The starting design is a nanobody that sits against the strands of a glutaredoxin-like protein from Heteroscleromorpha, reaching the loops and helical surface beside them. All structures and binding effects described here are computed, and none has been measured.

Target sequence: MAARFLSSFSRQLPVLTFFTKQGGCSLCEEARTILDKYKDQFVYEEVCIDTSEGAKWYEAYKHDIPVLHINGRYLMKHRINEDKLLEALSSK

Starting design: QVQLQESGGGLVQAGGSLRLSCAVSGIDVRDYYMYWYRQAPGKQRELVAIIGLTSRTAYADSAKGRFTISRDNTKNTVYLQMDNLKPEDTAVYYCNALENDLDYWGQGTQVTVSS

This is the structural model for those sequences.
Amino acid sequence: MAARFLSSFSRQLPVLTFFTKQGGCSLCEEARTILDKYKDQFVYEEVCIDTSEGAKWYEAYKHDIPVLHINGRYLMKHRINEDKLLEALSSK
Amino acid sequence: QVQLQESGGGLVQAGGSLRLSCAVSGIDVRDYYMYWYRQAPGKQRELVAIIGLTSRTAYADSAKGRFTISRDNTKNTVYLQMDNLKPEDTAVYYCNALENDLDYWGQGTQVTVSS
């Protein structure tokens, strides 16, 4: 039985903020590879904490990179837990 | 003290436009995720639009293509441009600022769209 597309288009994509740093971050590269698998499920933004634009977050996150927020709320750090990510994307 | 003050609401005919403003004091809008929410009578508050830390935006499907969120960092102000308004857009519109677990809310501005 083929399901018809639902008429509801009110579901929105969350904003995912990826906090990273310039160069030399293998955990950041690993995280990006995982995030790319789900890129159609969020609006991606990237904040580089060691640039002038991201400097506000440097002291908070310099030892935690990479850090992920979903809709402005902290979700996880370092390595991506895909089950946790998918749960966050589906619950919002 | 942090204050978010919405303005620009009012009565408008269907098909018309309004621009809502959220003037912010006590925090820098560049450092916060900024949101517009709305609540119609008897309904739950719903998200309308988001502008993130790098000015990436997202919209509820009901707003996409008609509403535009923006901010002016020099005025510390966030806007919601609402075009092609429909009676279904009638609601109190709220501005919200979020950093981590700290939420700040405005008092809301009424938008009424007559048919």
């Amino acid at each position: 039985m083929a399901a018809r597309f639902l008429s509801s288009f009110s579901r929105q994509l969350p904003v995912l903020t990826f906090f990273t740093k310039q160069g030399g971050c293998s955990l950041c590269e690993e995280a990006r590879t995982i995030l790319d698998k789900y890129k159609d499920q969020f609006v991606y933004e990237e904040v580089c904490i060691d640039t002038s634009e991201g400097a506000k977050w440097y002291e908070a996150y310099k030892h935690d990179i990479p850090v992920l927020h979903i809709n402005g709320r902290y979700l996880m750090k370092h390595r991506i837990n895909e089950d946790k990510l998918l749960e966050a994307l589906s619950s919002k | 003290q942090v204050q978010l003050q919405e303005s620009g609401g009012g009565l408008v005919q269907a098909g018309g436009s309004l621009r809502l403003s959220c003037a912010v004091s006590g925090i820098d809008v560049r450092d916060y995720y900024m949101y517009w929410y709305r609540q119609a009578p008897g309904k739950q508050r719903e998200l309308v639009a988001i502008i993130g830390l790098t000015s990436r935006t997202a919209y509820a499907d009901s707003a996409k293509g008609r509403f535009t969120i923006s901010r002016d960092n020099t005025k510390n102000t966030v806007y919601l441009q609402m075009d092609n308004l429909k009676p279904e857009d009638t609601a109190v519109y709220y501005c919200n600022a979020l950093e981590n677990d700290l939420d700040y809310w405005g008092q809301g501005t009424q938008v009424t769209v007559s048919s």

Numbering runs sequentially along each chain and follows no antibody scheme. The binder's CDR2 lies along the target strand from V43 to V47 and sets L53 among the target's F19, V47 and W57. From CDR1, Y33 hydrogen-bonds to the target's T17 and H69. In CDR3, E99 and D103 form salt bridges with the target's K56 and R73, respectively. This design is the initial running best, and every replacement is made in the binder.

The first mutant combines Y33D and L53I. Besides its hydrogen bonds, Y33 rests against the target's T17 and G72, while L53 adds a backbone hydrogen bond to the target's E45. Predicted affinity is much lower, and the mutant cannot be placed reliably on the target. Aspartate lacks tyrosine's ring and reach, and isoleucine branches closer to the backbone than leucine, so either could spoil the fit.

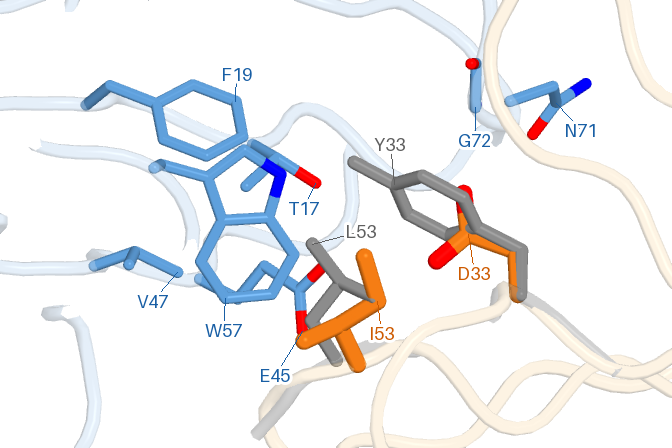
Y33D and L53I are laid onto the earlier pose, with old side chains in gray, new ones in orange and target residues, including T17, F19 and W57, in blue. Throughout, dashed lines are the polar contacts of just the one model drawn; the text follows the consensus of the predictions, so the two can differ.

A58D changes a CDR2 alanine that only grazes the target's L13, V15 and V43. This mutant is predicted to bind far more weakly, and its position is uncertain. A charge beside hydrophobic residues may be costly with CDR2 as it now stands, but there are no dependable contacts to confirm this.

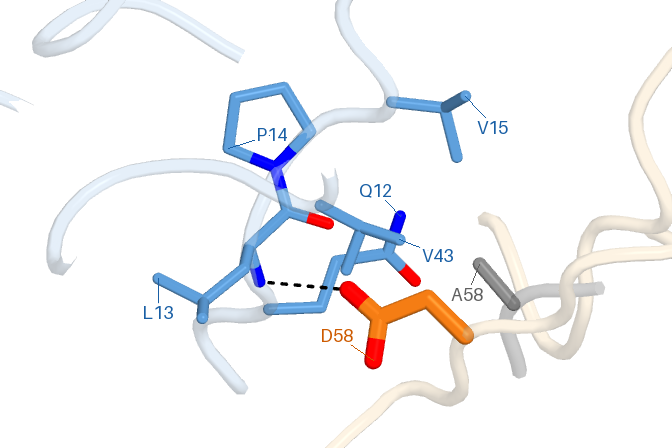
A58D is shown with the target's L13, V15 and V43.

Next come L53F and S55A together. The leucine fits against the target's F19, V47 and W57, and the serine brushes the target's E45. Predicted binding is much weaker, with no clear binding mode. Phenylalanine is hydrophobic but may be too bulky here, although its effect cannot be separated from that of S55A.

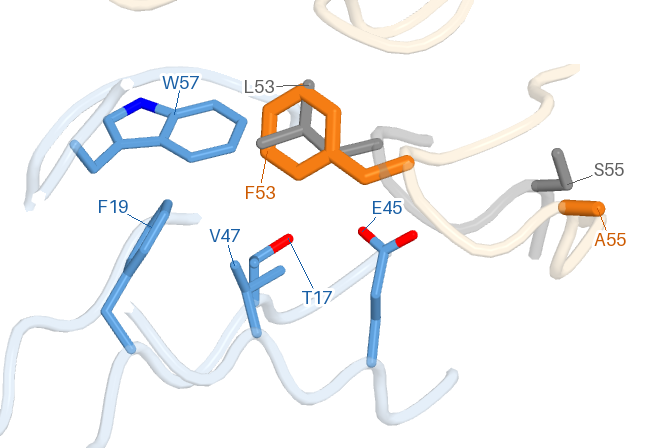
L53F and S55A appear beside the target's F19, E45, V47 and W57.

In CDR3, N100T replaces an asparagine whose backbone hydrogen-bonds to the target's R73. Predicted affinity is essentially unchanged, so the starting design remains the running best. The threonine loses that bond and makes only faint contact with the target's W57, which suggests that the bond contributes little on balance.

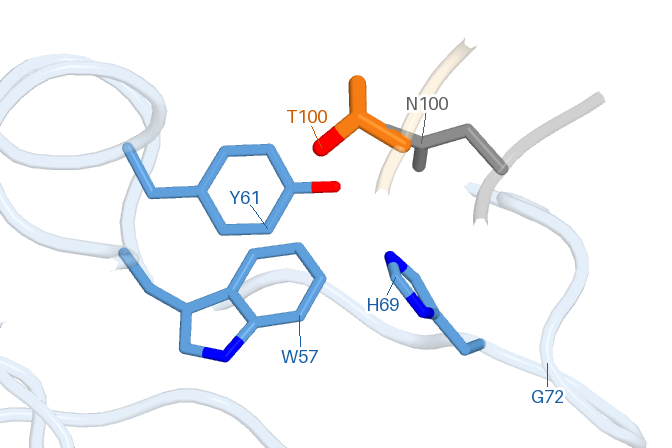
N100T is drawn with the target's W57, Y61, H69 and G72.

A58L puts a larger hydrophobic side chain where alanine skims the target's L13, V15 and V43. The result is weaker predicted binding, and no trustworthy pose emerges. Leucine may not fit the available space, since nonpolar neighbors do not guarantee room for a nonpolar addition.

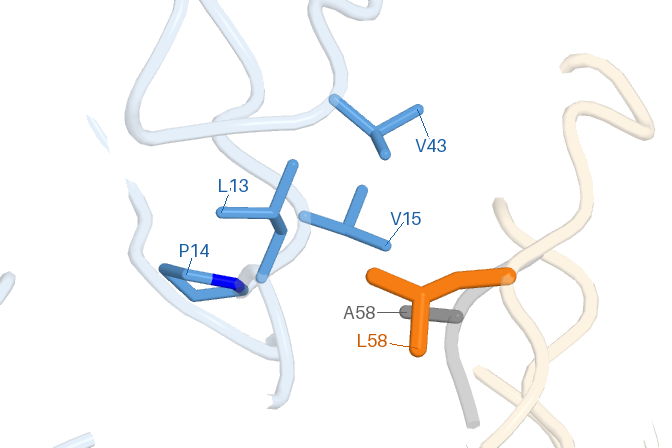
A58L is shown near the target's L13, P14, V15 and V43.

R56V removes a CDR2 arginine that lies against the target's V43 and E45 and hydrogen-bonds to the backbone of Y44 between them. Predicted affinity is higher, and this mutant becomes the running best. Valine gives up the hydrogen bond but keeps the packing against V43 and E45. A short side chain that favors an extended backbone probably supplies this contact with less loss of freedom than a long, flexible arginine.

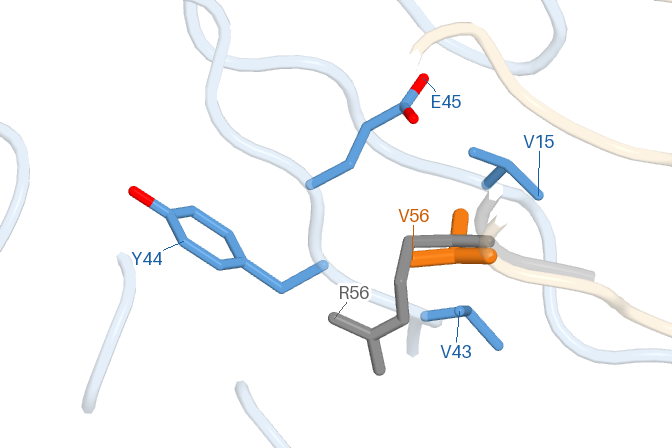
R56V lies alongside the target's V43, Y44 and E45.

With V56 in place, A58D is tried again, the alanine still making only light contact with the target's L13, V15 and V43. Predicted binding holds about level, and the replacement is not kept. The aspartate hydrogen-bonds to the backbone of the target's L13 and leans on Q12 and V43. These gains may just repay the cost of stripping water from a charge. The same replacement is very damaging alongside the binder's R56, so its effect depends on its neighbors.

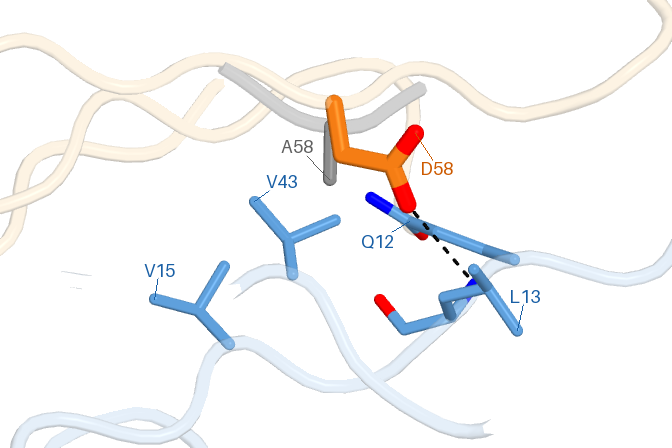
A58D is seen with the target's Q12, L13, V15 and V43.

Another mutant pairs L53S, at the leucine held by the target's F19, V47 and W57, with Y59Q, at a tyrosine that just reaches the target's Q12. Predicted affinity falls far below that of the running best, and the complex has no dependable arrangement. A small polar serine would probably leave the hydrophobic patch uncovered, though Y59Q may share the blame.

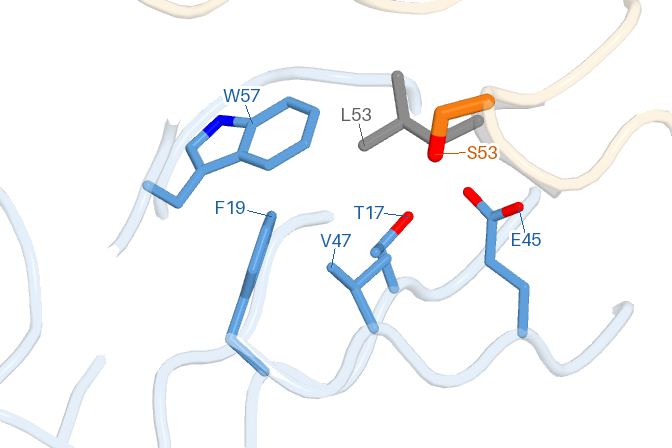
L53S is laid onto the earlier pose beside the target's F19, V47 and W57.

Y33L and L53N replace the tyrosine bonded to the target's T17 and H69 and the leucine on its hydrophobic patch. Here predicted binding is far weaker, and the pose is unresolved. Leucine cannot form side-chain hydrogen bonds, and asparagine brings a polar amide to a nonpolar surface. Either mismatch could account for the loss.

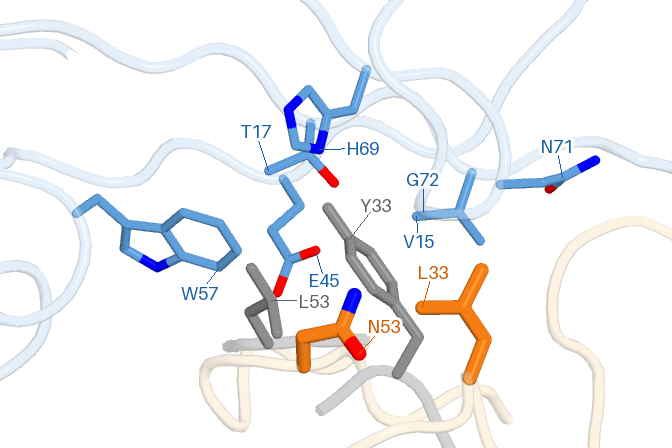
Y33L and L53N are shown with the target's T17, E45, W57 and H69.

T54V exchanges a hydroxyl for a methyl group. The threonine presses against the target's E45 and hydrogen-bonds to it through both backbone and side chain. The mutant has lower predicted affinity. Valine keeps the backbone bond and touches the target's E45 and E53, but the side-chain bond is gone. Because threonine and valine are so similar in shape, the missing hydroxyl is the likely cause.

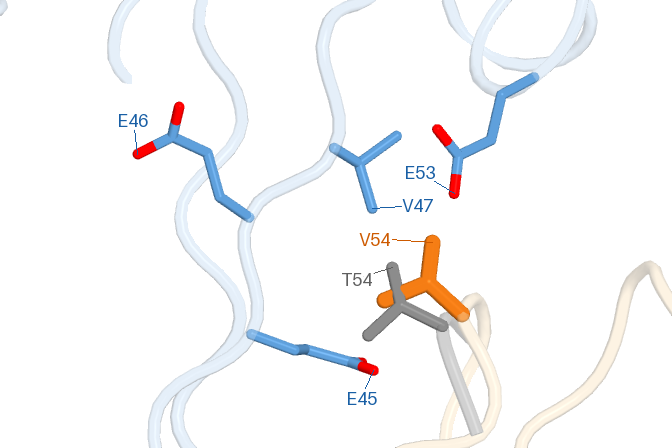
T54V appears with the target's E45, E46, V47 and E53.

V56I adds a carbon to the valine that rests on the target's V43 and E45. Binding is predicted to be weaker, so V56 stays. Isoleucine meets the same residues, and the contacts do not explain the difference.

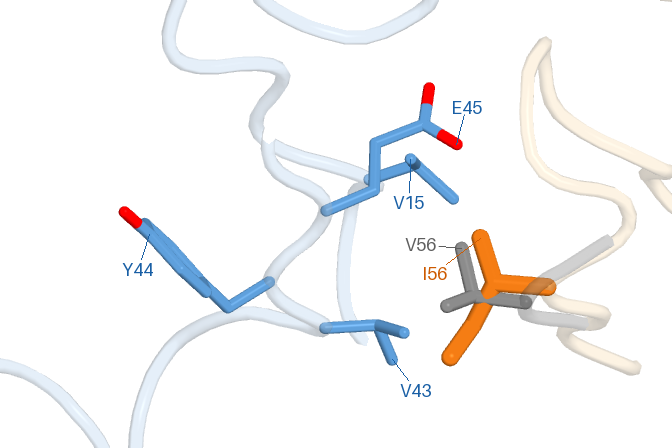
V56I is drawn beside the target's V15, V43, Y44 and E45.

Y33Q comes with I50L. The tyrosine bonds to the target's T17 and H69, and the CDR2 isoleucine sits against the target's V15. Predicted affinity is lower. L50 still meets V15, while Q33 touches the target's V15 and G72 and hydrogen-bonds to T17, E45 and the backbone of G72. These polar contacts may not make up for the lost ring and H69 bond, but the altered shape at position 50 could also matter.

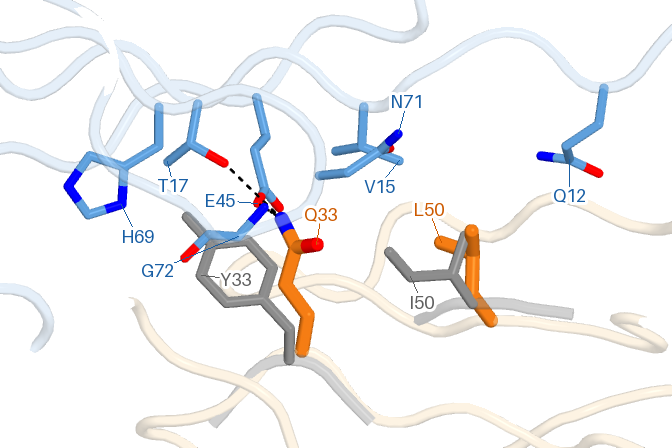
Y33Q and I50L are shown among the target's V15, T17, E45, H69 and G72.

The next mutant joins S55G to A58D. The serine has only glancing contact with the target's E45, as does the alanine with the target's L13, V15 and V43. Predicted binding is stronger, and both replacements join V56 in the running best. D58 hydrogen-bonds to the backbone of L13 and lies against L13 and V43, while G55 hardly reaches E45. Since A58D alone is neutral on this background, the glycine appears to matter, by itself or in partnership. It may let CDR2 turn with less strain, because glycine tolerates backbone angles that other residues resist.

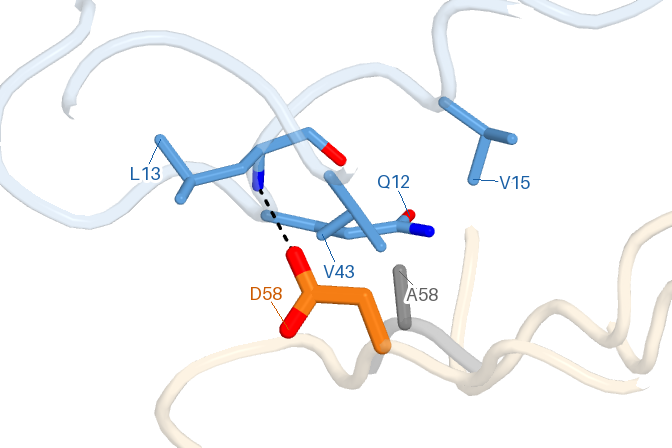
A58D is pictured with the target's Q12, L13, V15 and V43.

D103N neutralizes the CDR3 aspartate that forms a salt bridge with the target's R73. There is no appreciable change in predicted affinity, and D103 is retained. The asparagine scarcely meets R73. The bridge is probably worth little overall, as is common when water can solvate both charges.

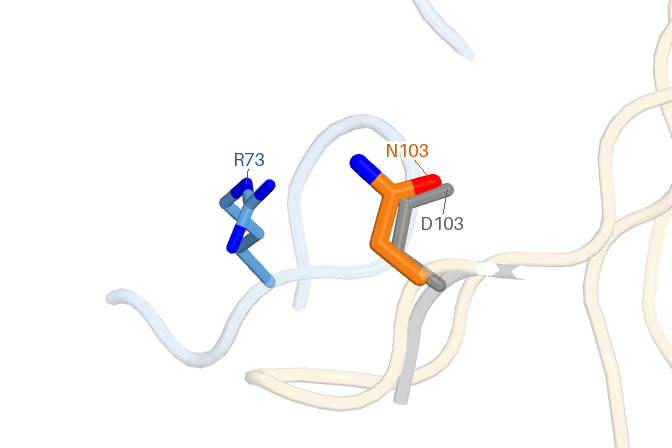
D103N is shown with the target's R73.

I50L and L53R together alter the isoleucine against the target's Q12 and V15 and the leucine against its F19, V47 and W57. Predicted binding becomes much weaker, and no convincing complex is obtained. Burying a long, charged arginine in a hydrophobic patch is a plausible cause, although I50L may contribute.

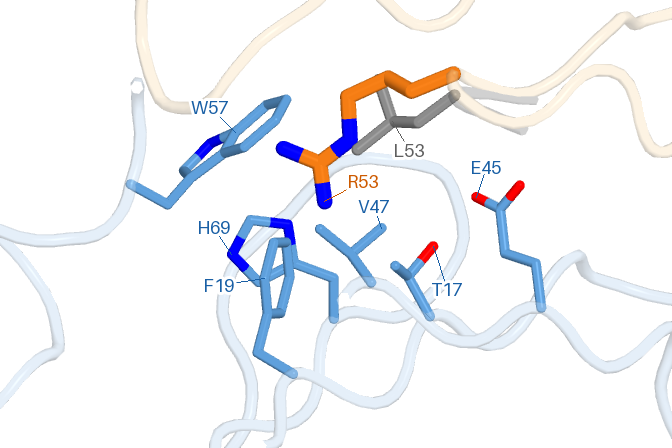
L53R is laid onto the earlier pose near the target's F19, E45, V47 and W57.

I50L is then paired with L98K. Beforehand, I50 contacts the target's Q12 and V15, and L98 in CDR3 lies against the target's R73. The pair gives far lower predicted affinity. L50 keeps only V15, and K98 leaves R73 and just brushes the target's N71. Repulsion between lysine and arginine would explain the lost packing, but neither replacement is tested alone.

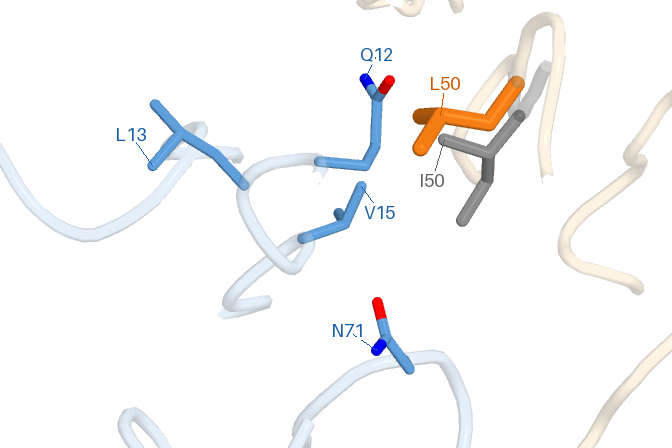
I50L appears near the target's Q12, L13, V15 and N71.

D28L in CDR1 and L102D in CDR3 change residues that have no lasting contact with the target. Predicted affinity is higher, and both are carried into the running best. Neither new side chain engages the target steadily, but the binder's E99 now rests on the target's W57 and regains the salt bridge with K56 seen in the starting design. The benefit may therefore be indirect, through the shape of the loops, and it cannot be assigned to either replacement.

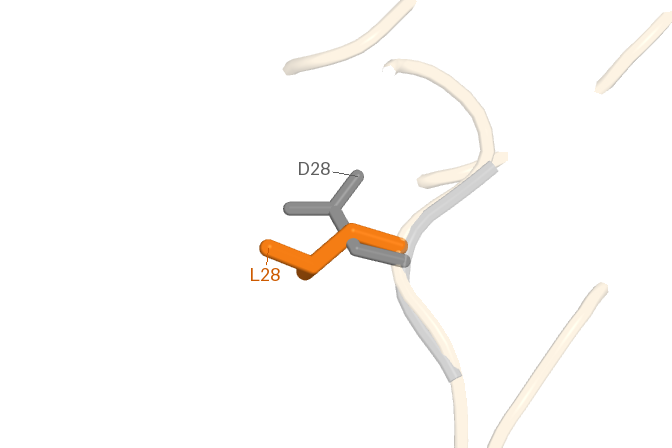
D28L is shown with no target residue close enough to be drawn.

Y33F and G55T remove the hydroxyl from the tyrosine bonded to the target's T17 and H69 and enlarge the glycine at the edge of the target's E45. Predicted binding is far weaker, and the mutant's placement is unreliable. Phenylalanine keeps the ring but cannot make those bonds, and a branched threonine may strain the CDR2 turn. Either or both could be responsible.

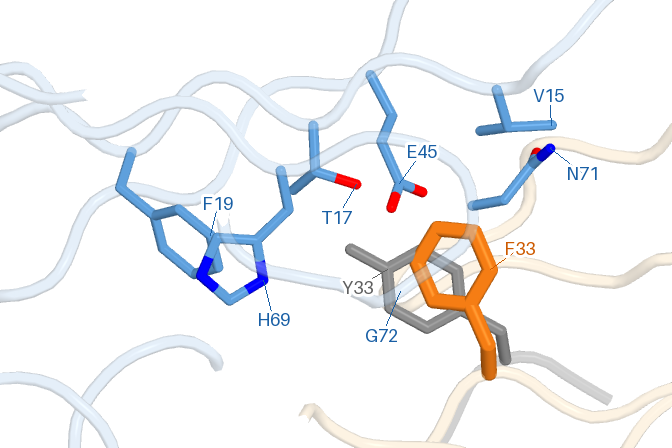
Y33F is drawn with the target's T17, F19, H69 and G72.

The best design overall carries D28L, S55G, R56V, A58D and L102D, and its predicted binding is much stronger than that of the starting design. Its interface is modelled with confidence.

Final design: QVQLQESGGGLVQAGGSLRLSCAVSGILVRDYYMYWYRQAPGKQRELVAIIGLTGVTDYADSAKGRFTISRDNTKNTVYLQMDNLKPEDTAVYYCNALENDDDYWGQGTQVTVSS

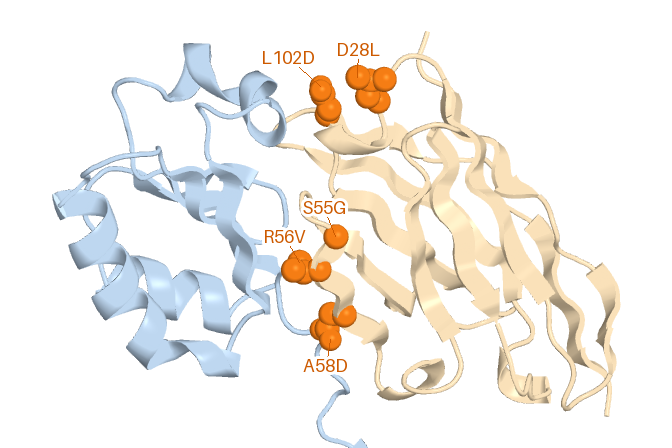
The whole final complex shows the target in pale blue and the binder in pale orange, with side chains that differ from the start as orange spheres.

Against this target, the predictions favor a binder anchored by leucine at 53, on the target's F19, V47 and W57, and by tyrosine at 33, bonded to the target's T17 and H69. Every mutant that changes either fares worse, although each carries a second replacement. The same caution applies to keeping I50 against the target's V15 and L98 against its R73.

Along CDR2, single replacements support a threonine hydroxyl at 54 for the target's E45 and a compact valine at 56 in preference to arginine or isoleucine. Aspartate at 58, bonded to the backbone of the target's L13, is favored in company with G55 and V56. Away from the interface, L28 and D102 are favored as a pair, perhaps by seating E99 against the target's K56 and W57, while positions 100 and 103 tolerate the polar replacements tried. The predictions argue against changing the shape or polarity of the anchors, placing leucine at 58 in the starting loop and, more tentatively, bringing a positive charge up to the target's R73.